Substitutions in a minibinder against ribonuclease VapC

Target, ribonuclease VapC from Thermoproteaceae: MTCFVLDASAFIHGRDLRIFQGELYTTREVVEELRDPRAQAAVEVLGVRVEEVDERKVRELVKRFTGLSPADASALALALERGCVLVTDDGRLAAAARRLGVRVEGVFYRGRRPDR

Starting binder, 94 residues: SDEEEIAAFFRRLRREGGFSREELGLLIDAVMLNREMLRKGDVTHREVARGAKRIGTNEEYIEFLVANAKDPALKRRGEELLRALRAAKRRRAQ

Here is the predicted structure of the unmutated complex.
């Protein structure tokens, strides 16, 4: 079964539940960044597991990729560690992920079927 | 356990096919209402877990919240959510 790591943008854009067929993960750093109680409720509704990541790896990624927040870097680190697909609409995070060989999916791939 | 029952409940709700973004947002709002009802003591975690065993749809979930809300403002929020959900389901069916 495919696993997915969700960054903050994945929660904000109101995702179609069918994209979540698999194990769903995020990081504590992403959850803390989400400050919005509604987004935190979305974590529960979607069944997202909140995982710890190695802070040294997070710092390494922040140094390596200009413009990544610690939360972005934590999601990338978890995706690398677990071999998961990274789900994001953030272009800089997606580019960094692809350079490291991490598969990336956008949040809105089902938005082209509005009549369902 | 109570936690396992609640997790199973959300798995069932997610499998209720045909969710629109609007309906997902309303389910998230219902979870927010549920959390406030827990904080105010309108329900207990155990009561939610027991109710969850018999709930198979997001509409039934919101009906459960309305039925158990004791604070009039929370009950009105639940009723508003229920009306919005029914309207959203009708729009999706069109």
């Amino acid at each position: 079964m495919t696993c997915f790591v969700l960054d903050a943008s994945a929660f904000i854009h109101g995702r179609d539940l069918r994209i979540f067929q698999g194990e769903l993960y995020t990081t504590r750093e992403v959850v803390e960044e989400l400050r919005d109680p509604r987004a935190q409720a979305a974590v529960e509704v979607l069944g997202v597991r909140v995982e710890e990541v190695d802070e040294r790896k997070v710092r390494e990624l922040v140094k390596r990729f200009t413009g990544l927040s610690p939360a972005d870097a934590s999601a990338l680190a978890l995706a690398l560690e677990r071999g998961c697909v990274l789900v994001t609409d953030d272009g800089r995070l997606a580019a960094a992920a692809r350079r490291l060989g991490v598969r990336v999916e956008g949040v809105f791939y089902r938005g082209r079927r509005p009549d369902r | 356990s109570d936690e396992e029952e609640i997790a199973a409940f959300f798995r069932r709700l997610r499998r209720e096919g045909g969710f629109s973004r609007e309906e997902l947002g309303l389910l998230i709002d219902a979870v927010m209402l549920n959390r406030e009802m827990l904080r105010k003591g309108d329900v207990t975690h155990r009561e939610v877990a027991r109710g969850a065993k018999r709930i198979g749809t997001n509409e039934e979930y919101i009906e459960f919240l309305v039925a158990n809300a004791k604070d009039p403002a929370l009950k009105r929020r639940g009723e508003e959510l229920l009306r919005a959900l029914r309207a959203a389901k009708r729009r999706r069916a069109q």

The site centers on a helical stretch of the target, where nonpolar P37, A41, A42, V45 and L46 lie among charged R38 and E44, with D16 and R18 nearby. The binder faces it with helices 1 and 2. All structures and binding effects here are computed and would need testing by experiment. Substitutions are in the binder, and each variant is compared with the baseline, the best design so far.

1. In helix 2, R35 touches target A41 and forms a salt bridge with target E44. Does R35I leave affinity intact? No, predicted affinity drops. The variant cannot be placed reliably on the target, but losing the charge pair is a likely cause.

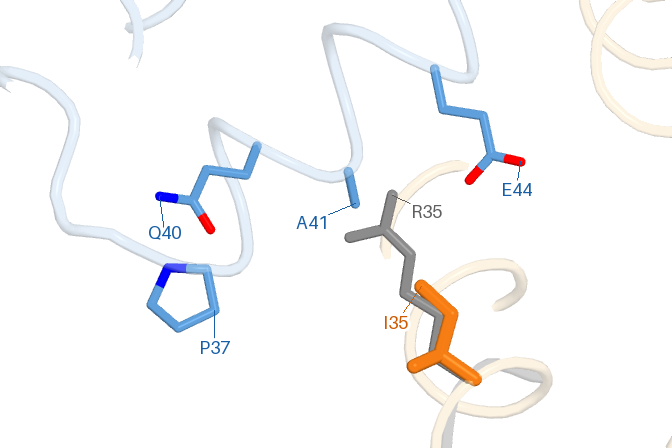
R35I overlaid on the earlier pose near target A41 and E44, with the old side chain gray, the new one orange and target residues blue. In every panel, a dashed line is a polar contact in that particular model; the text goes by what most predictions agree on, which may be fewer bonds.

2. F10 in helix 1 rests against target E44 and V45, and M32 in helix 2 against target P37 and R38. Following F10H+M32V, how does the binder compare? It is predicted to bind far better and becomes the baseline. H10 hydrogen-bonds to target E44, V32 keeps methionine's partners, and binder A7, R14 and L24 gain contacts. Histidine plausibly suits the acidic neighbor better, though neither substitution is tested alone.

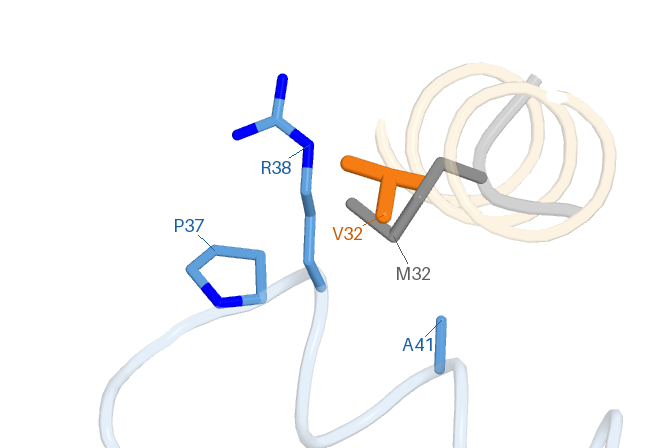
M32V with target P37, R38 and A41.

3. R11 in helix 1 touches target G47, and loop residue S20 grazes target R18. V32 and R35 meet target P37, R38, A41 and E44. Does binding improve with R11K+S20N+V32N+R35T? No, it is predicted to be far worse. No dependable pose emerges; removing the salt bridge and making position 32 polar may both contribute.

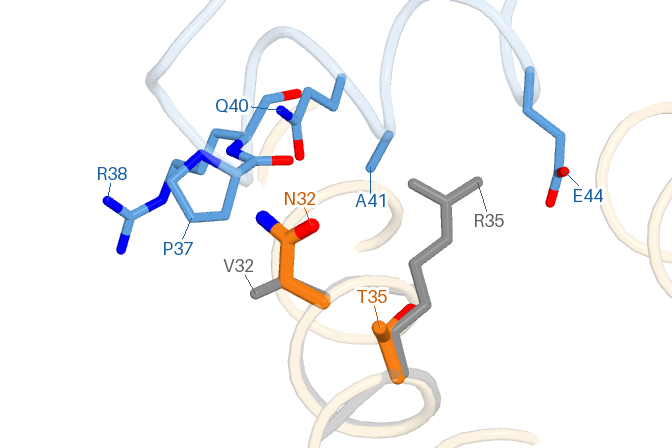
V32N+R35T overlaid on the earlier pose near target P37, R38 and E44.

4. A84 in helix 5 has no lasting target contact. How does A84R affect the binder? It is expected to roughly match the baseline. Arginine finds no steady partner either, which probably explains the indifference.

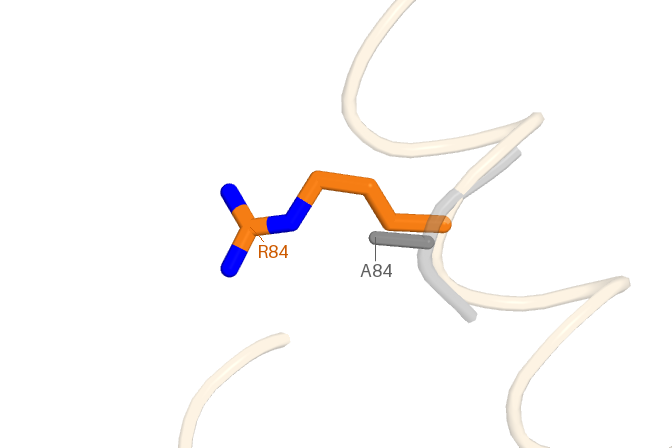
A84R, with no target residue close enough to draw.

5. R35 still touches target A41 and pairs with target E44. Does affinity survive R35V? No, computed affinity falls sharply. Valine makes no stable contact, presumably being too short and lacking the charge needed to engage the glutamate.

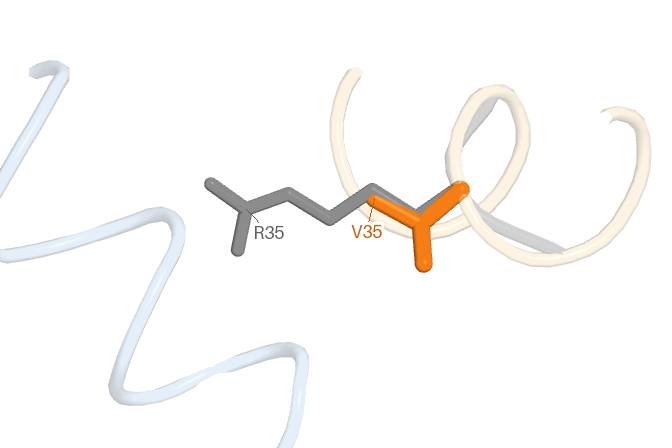
R35V, with the old binder overlaid on the new pose and no target residue close enough to draw.

6. A7 in helix 1 lies against target E44. After A7Y, how does binding compare? It is modelled as worse. Tyrosine keeps that contact and I28 gains one with target A41, so the contacts do not explain the decline.

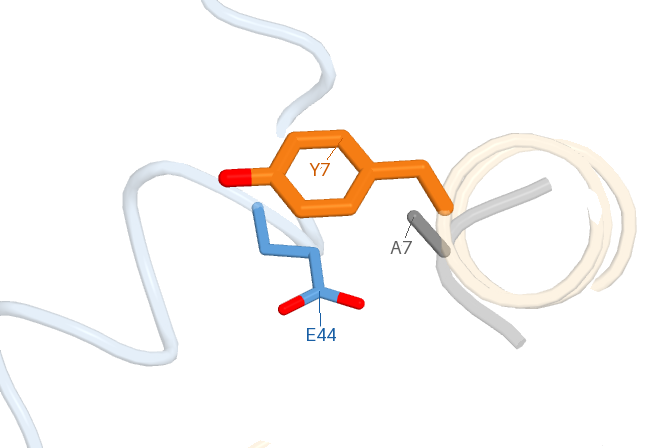
A7Y with target E44.

7. R14 in helix 1 touches target V45 and sits near target R18, which S20 grazes. L24 in helix 2 meets target L46, and V32 meets target P37 and R38. Does R14E+S20Y+L24W+V32Q improve binding? No, the prediction is far worse. E14 pairs with target R18 and W24 makes broad contact, but Q32 loses target R38 and R35 loses target A41. Disturbed packing along helix 2 may outweigh the gains.

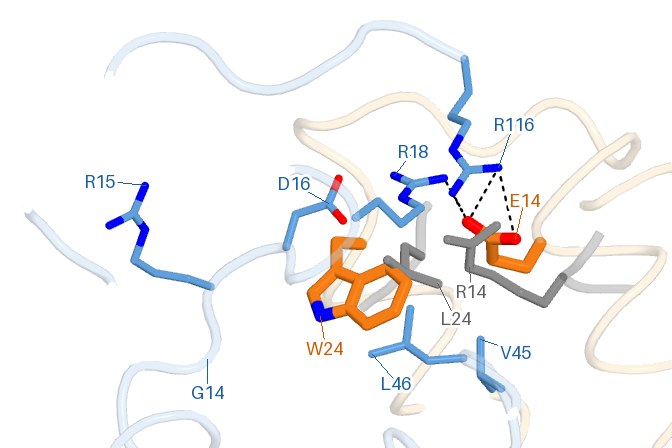
L24W+R14E with target D16, R18, V45 and L46.

8. R14 rests on target V45, close to the positive target R18. What effect does R14G have? The variant is predicted to outperform the baseline and replaces it. Glycine only brushes target V45, so the benefit probably comes from relieving repulsion between the arginines.

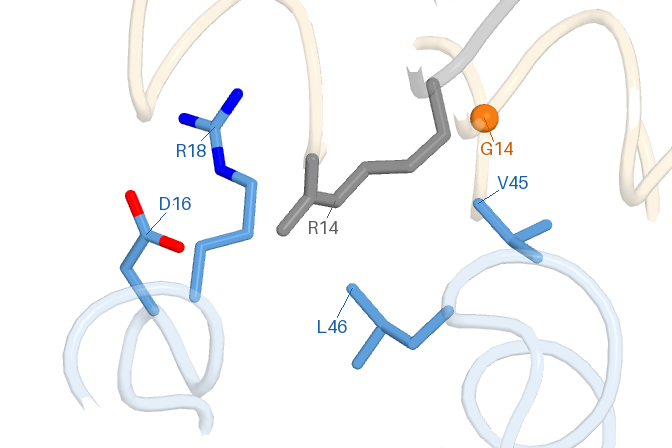
R14G with target R18, V45 and L46.

9. A7, H10 and R35 all contact target E44, while the backbone of loop residue F19 hydrogen-bonds to target R18. Does A7Y+H10R+F19K+R35Q preserve affinity? No, predicted affinity drops. R10 gains a salt bridge to target E44, Y7 bonds to the target V48 backbone, and K19 keeps the loop's bond. Q35, however, only skims target P37 and E44. The single substitutions suggest that A7Y and the loss of R35 both cost something.

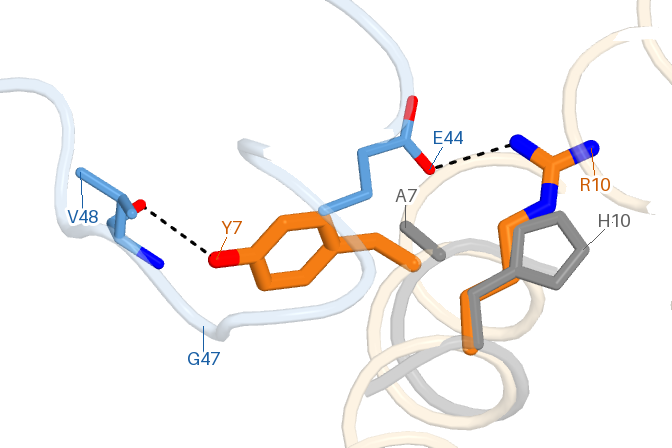
H10R+A7Y with target E44, G47 and V48.

10. R11 touches target G47. R21 in helix 2 bonds to the target G14 backbone and contacts target D16 and the like-charged target R15. Following R11V+R21E, how does the binder compare? It is predicted to bind comparably. V11 keeps its partner, and E21 bonds to the backbone of target D16 while approaching its negative charge, perhaps exchanging one repulsion for another.

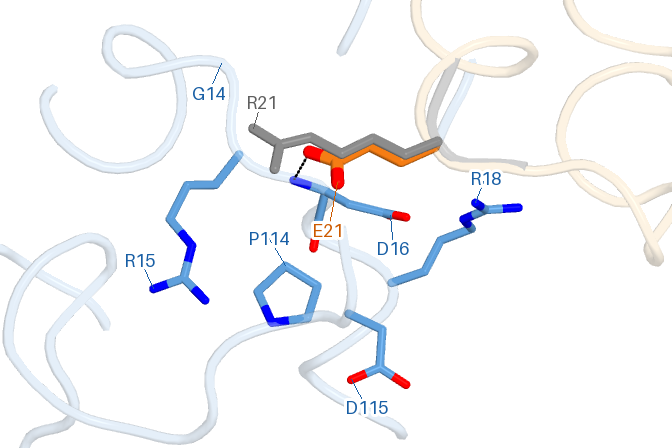
R21E with target G14, R15 and D16.

11. R11 lies against target G47. Does the binder bind better with R11Y? No, computed binding is worse. Tyrosine retains that contact and adds target L46, leaving the loss unexplained by contacts.

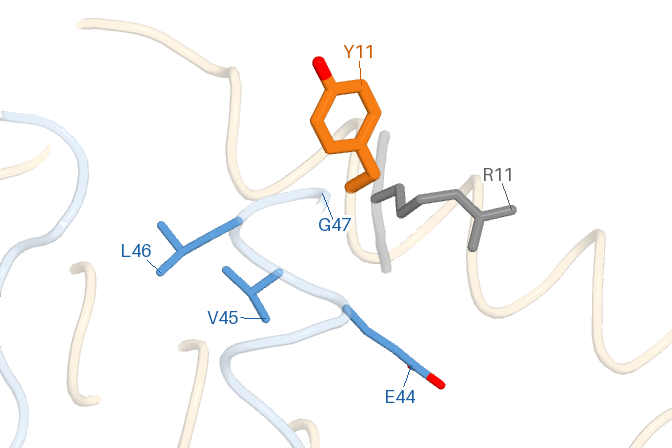
R11Y with target L46 and G47.

12. Binder G14 brushes target V45, and L24 rests on target R18 and L46. How does G14M+L24E fare? It is expected to underperform the baseline. M14 reaches target V45 and L46, while E24 forms a salt bridge with target R18 but sits near the negative target D16. That repulsion and the lost leucine packing are plausible causes.

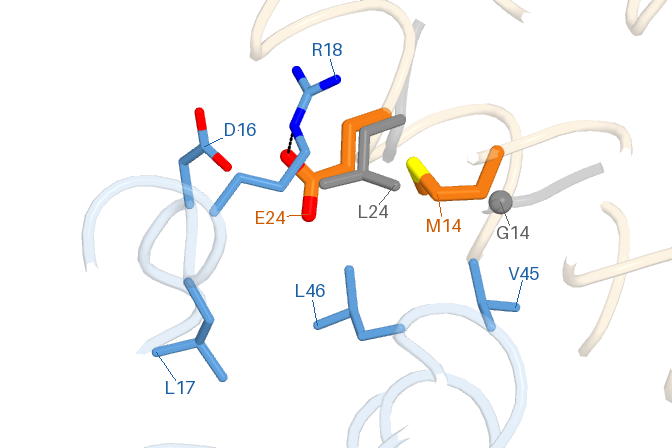
L24E+G14M with target D16, R18, V45 and L46.

13. Binder R11 touches target G47, binder G14 grazes target V45, F19 bonds to target R18, and R21 meets target G14, R15 and D16. Does R11Q+G14N+F19L+R21S leave affinity unchanged? No, predicted affinity actually increases, making this the baseline. Q11 and N14 hydrogen-bond to the backbones of target E44 and V45, respectively. L19 keeps the loop's bond, and S21 bonds to target D16. New hydrogen bonds and less repulsion from target R15 may help, but the credit cannot be divided.

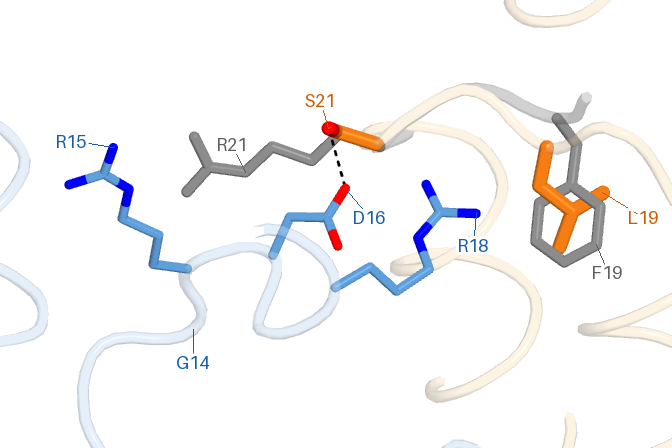
R21S+F19L with target R15, D16 and R18.

14. The S20 backbone bonds to target R18. In helix 2, L27 touches target V45, I28 covers target R38, A42 and V45, and R35 pairs with target E44. After S20A+L27V+I28A+R35T, how does binding compare? It is predicted to be far worse. All four positions keep faint contacts at most, and A7, Q11 and L24 also lose interactions. The shorter side chains probably undermine the center of the interface.

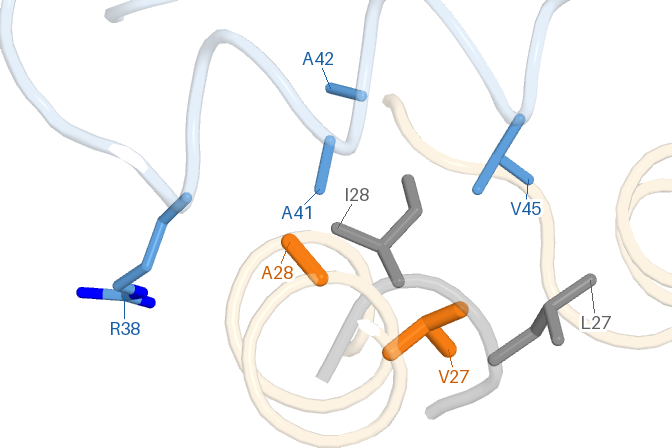
I28A+L27V with target R38, A41, A42 and V45.

15. The L19 backbone bonds to target R18, and L24 lies against target R18 and L46. Does L19D+L24R strengthen binding? No, modelled binding is far worse. R24 pairs with target D16 but leaves target L46 and brings positive charge beside target R18. Hydrogen bonds from binder positions 14, 19 and 20 disappear, suggesting that the new charges unsettle this edge of the site.

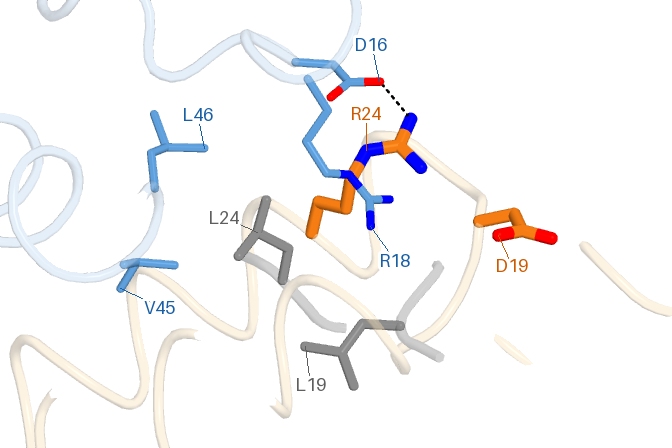
L24R+L19D with target D16, R18 and L46.

16. Q11 and N14 bond to the backbones of target E44 and V45, while E5 in helix 1 and loop residue G56 have no steady partners. What does E5R+Q11R+N14L+G56E do? It is predicted to roughly match the baseline. Both bonds vanish, but L14 settles against target R18, V45 and L46, which may compensate. R5 and E56 remain unengaged.

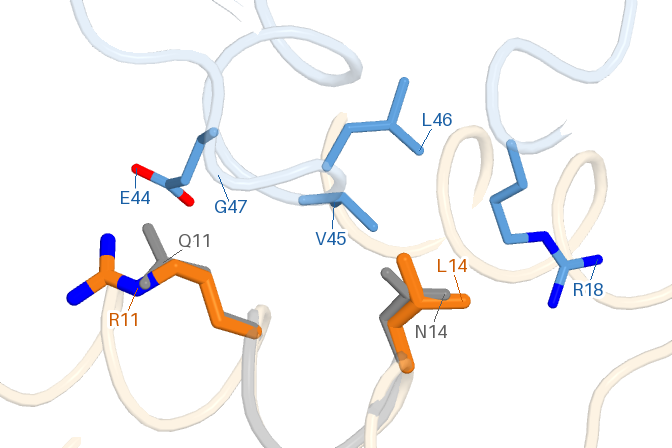
N14L+Q11R with target R18, V45, L46 and G47.

17. Q11 bonds to the target E44 backbone and touches target G47, whereas N34 in helix 2 has no lasting contact. Does Q11R+N34Q leave affinity intact? Yes, predicted affinity holds. R11 keeps target G47 but loses the bond, Q34 stays unengaged, and H10 regains packing against target E44. The glutamine's bond therefore seems dispensable.

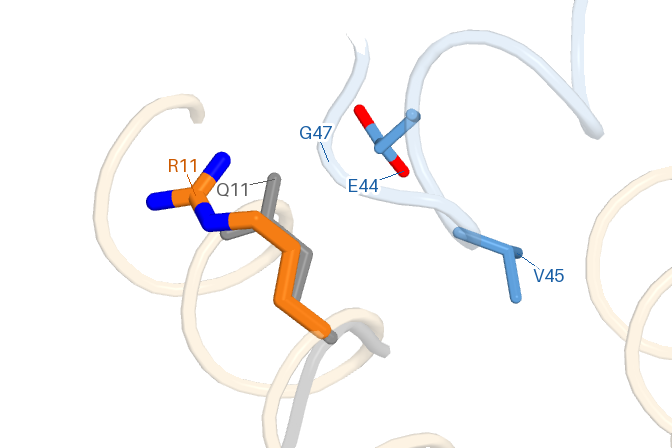
Q11R with target E44, V45 and G47.

18. A7 and Q11 contact target E44, L19 bonds to target R18, and L27 rests on target V45. Following A7Y+Q11T+L19Q+L27M, how does the binder compare? It is predicted to bind worse. T11 and Q19 preserve the existing bonds, and Y7 adds one to the target V48 backbone. However, M27 only grazes target V45, and N14 loses its bond there. Both that loosening and A7Y, unfavorable alone, may contribute.

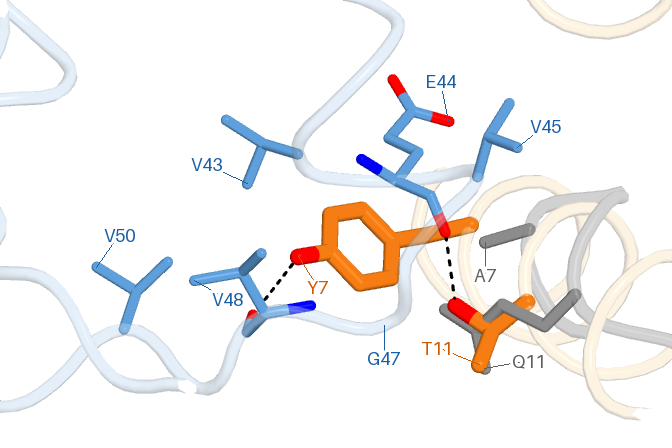
Q11T+A7Y with target E44, V45, G47 and V48.

The best design overall is variant 13, predicted to bind far better than the start, with a confidently modelled interface. It carries F10H+R11Q+R14N+F19L+R21S+M32V.

Final sequence: SDEEEIAAFHQRLNREGGLSSEELGLLIDAVVLNREMLRKGDVTHREVARGAKRIGTNEEYIEFLVANAKDPALKRRGEELLRALRAAKRRRAQ

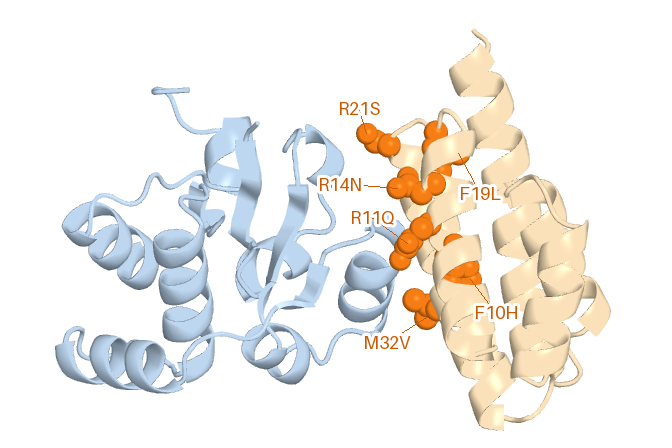
The final complex, with the target pale blue, the binder pale orange and side chains that differ from the start as orange spheres.

The predictions favor a nonpolar face on binder helix 2, with L24, L27, I28, V31 and V32 covering the target helix from P37 to L46. Complementary charges flank it: binder D29 pairs with target R38, and binder R35 with target E44. R35 has the clearest support, since both single replacements weaken predicted binding, whereas D29 and V31 are never varied.

Around this core, the predictions favor a small residue at binder position 7 and hydrogen-bonding side chains such as H10 and S21, with the backbone at 19 and 20 holding target R18. Neutral residues suit binder position 14, and position 11 accepts glutamine or arginine. They disfavor tyrosine at 7 or 11, arginine at 14 and loss of R35. On the weaker evidence of combined substitutions, they also disfavor charge at 24, polar residues at 32 and shorter side chains at 27 and 28.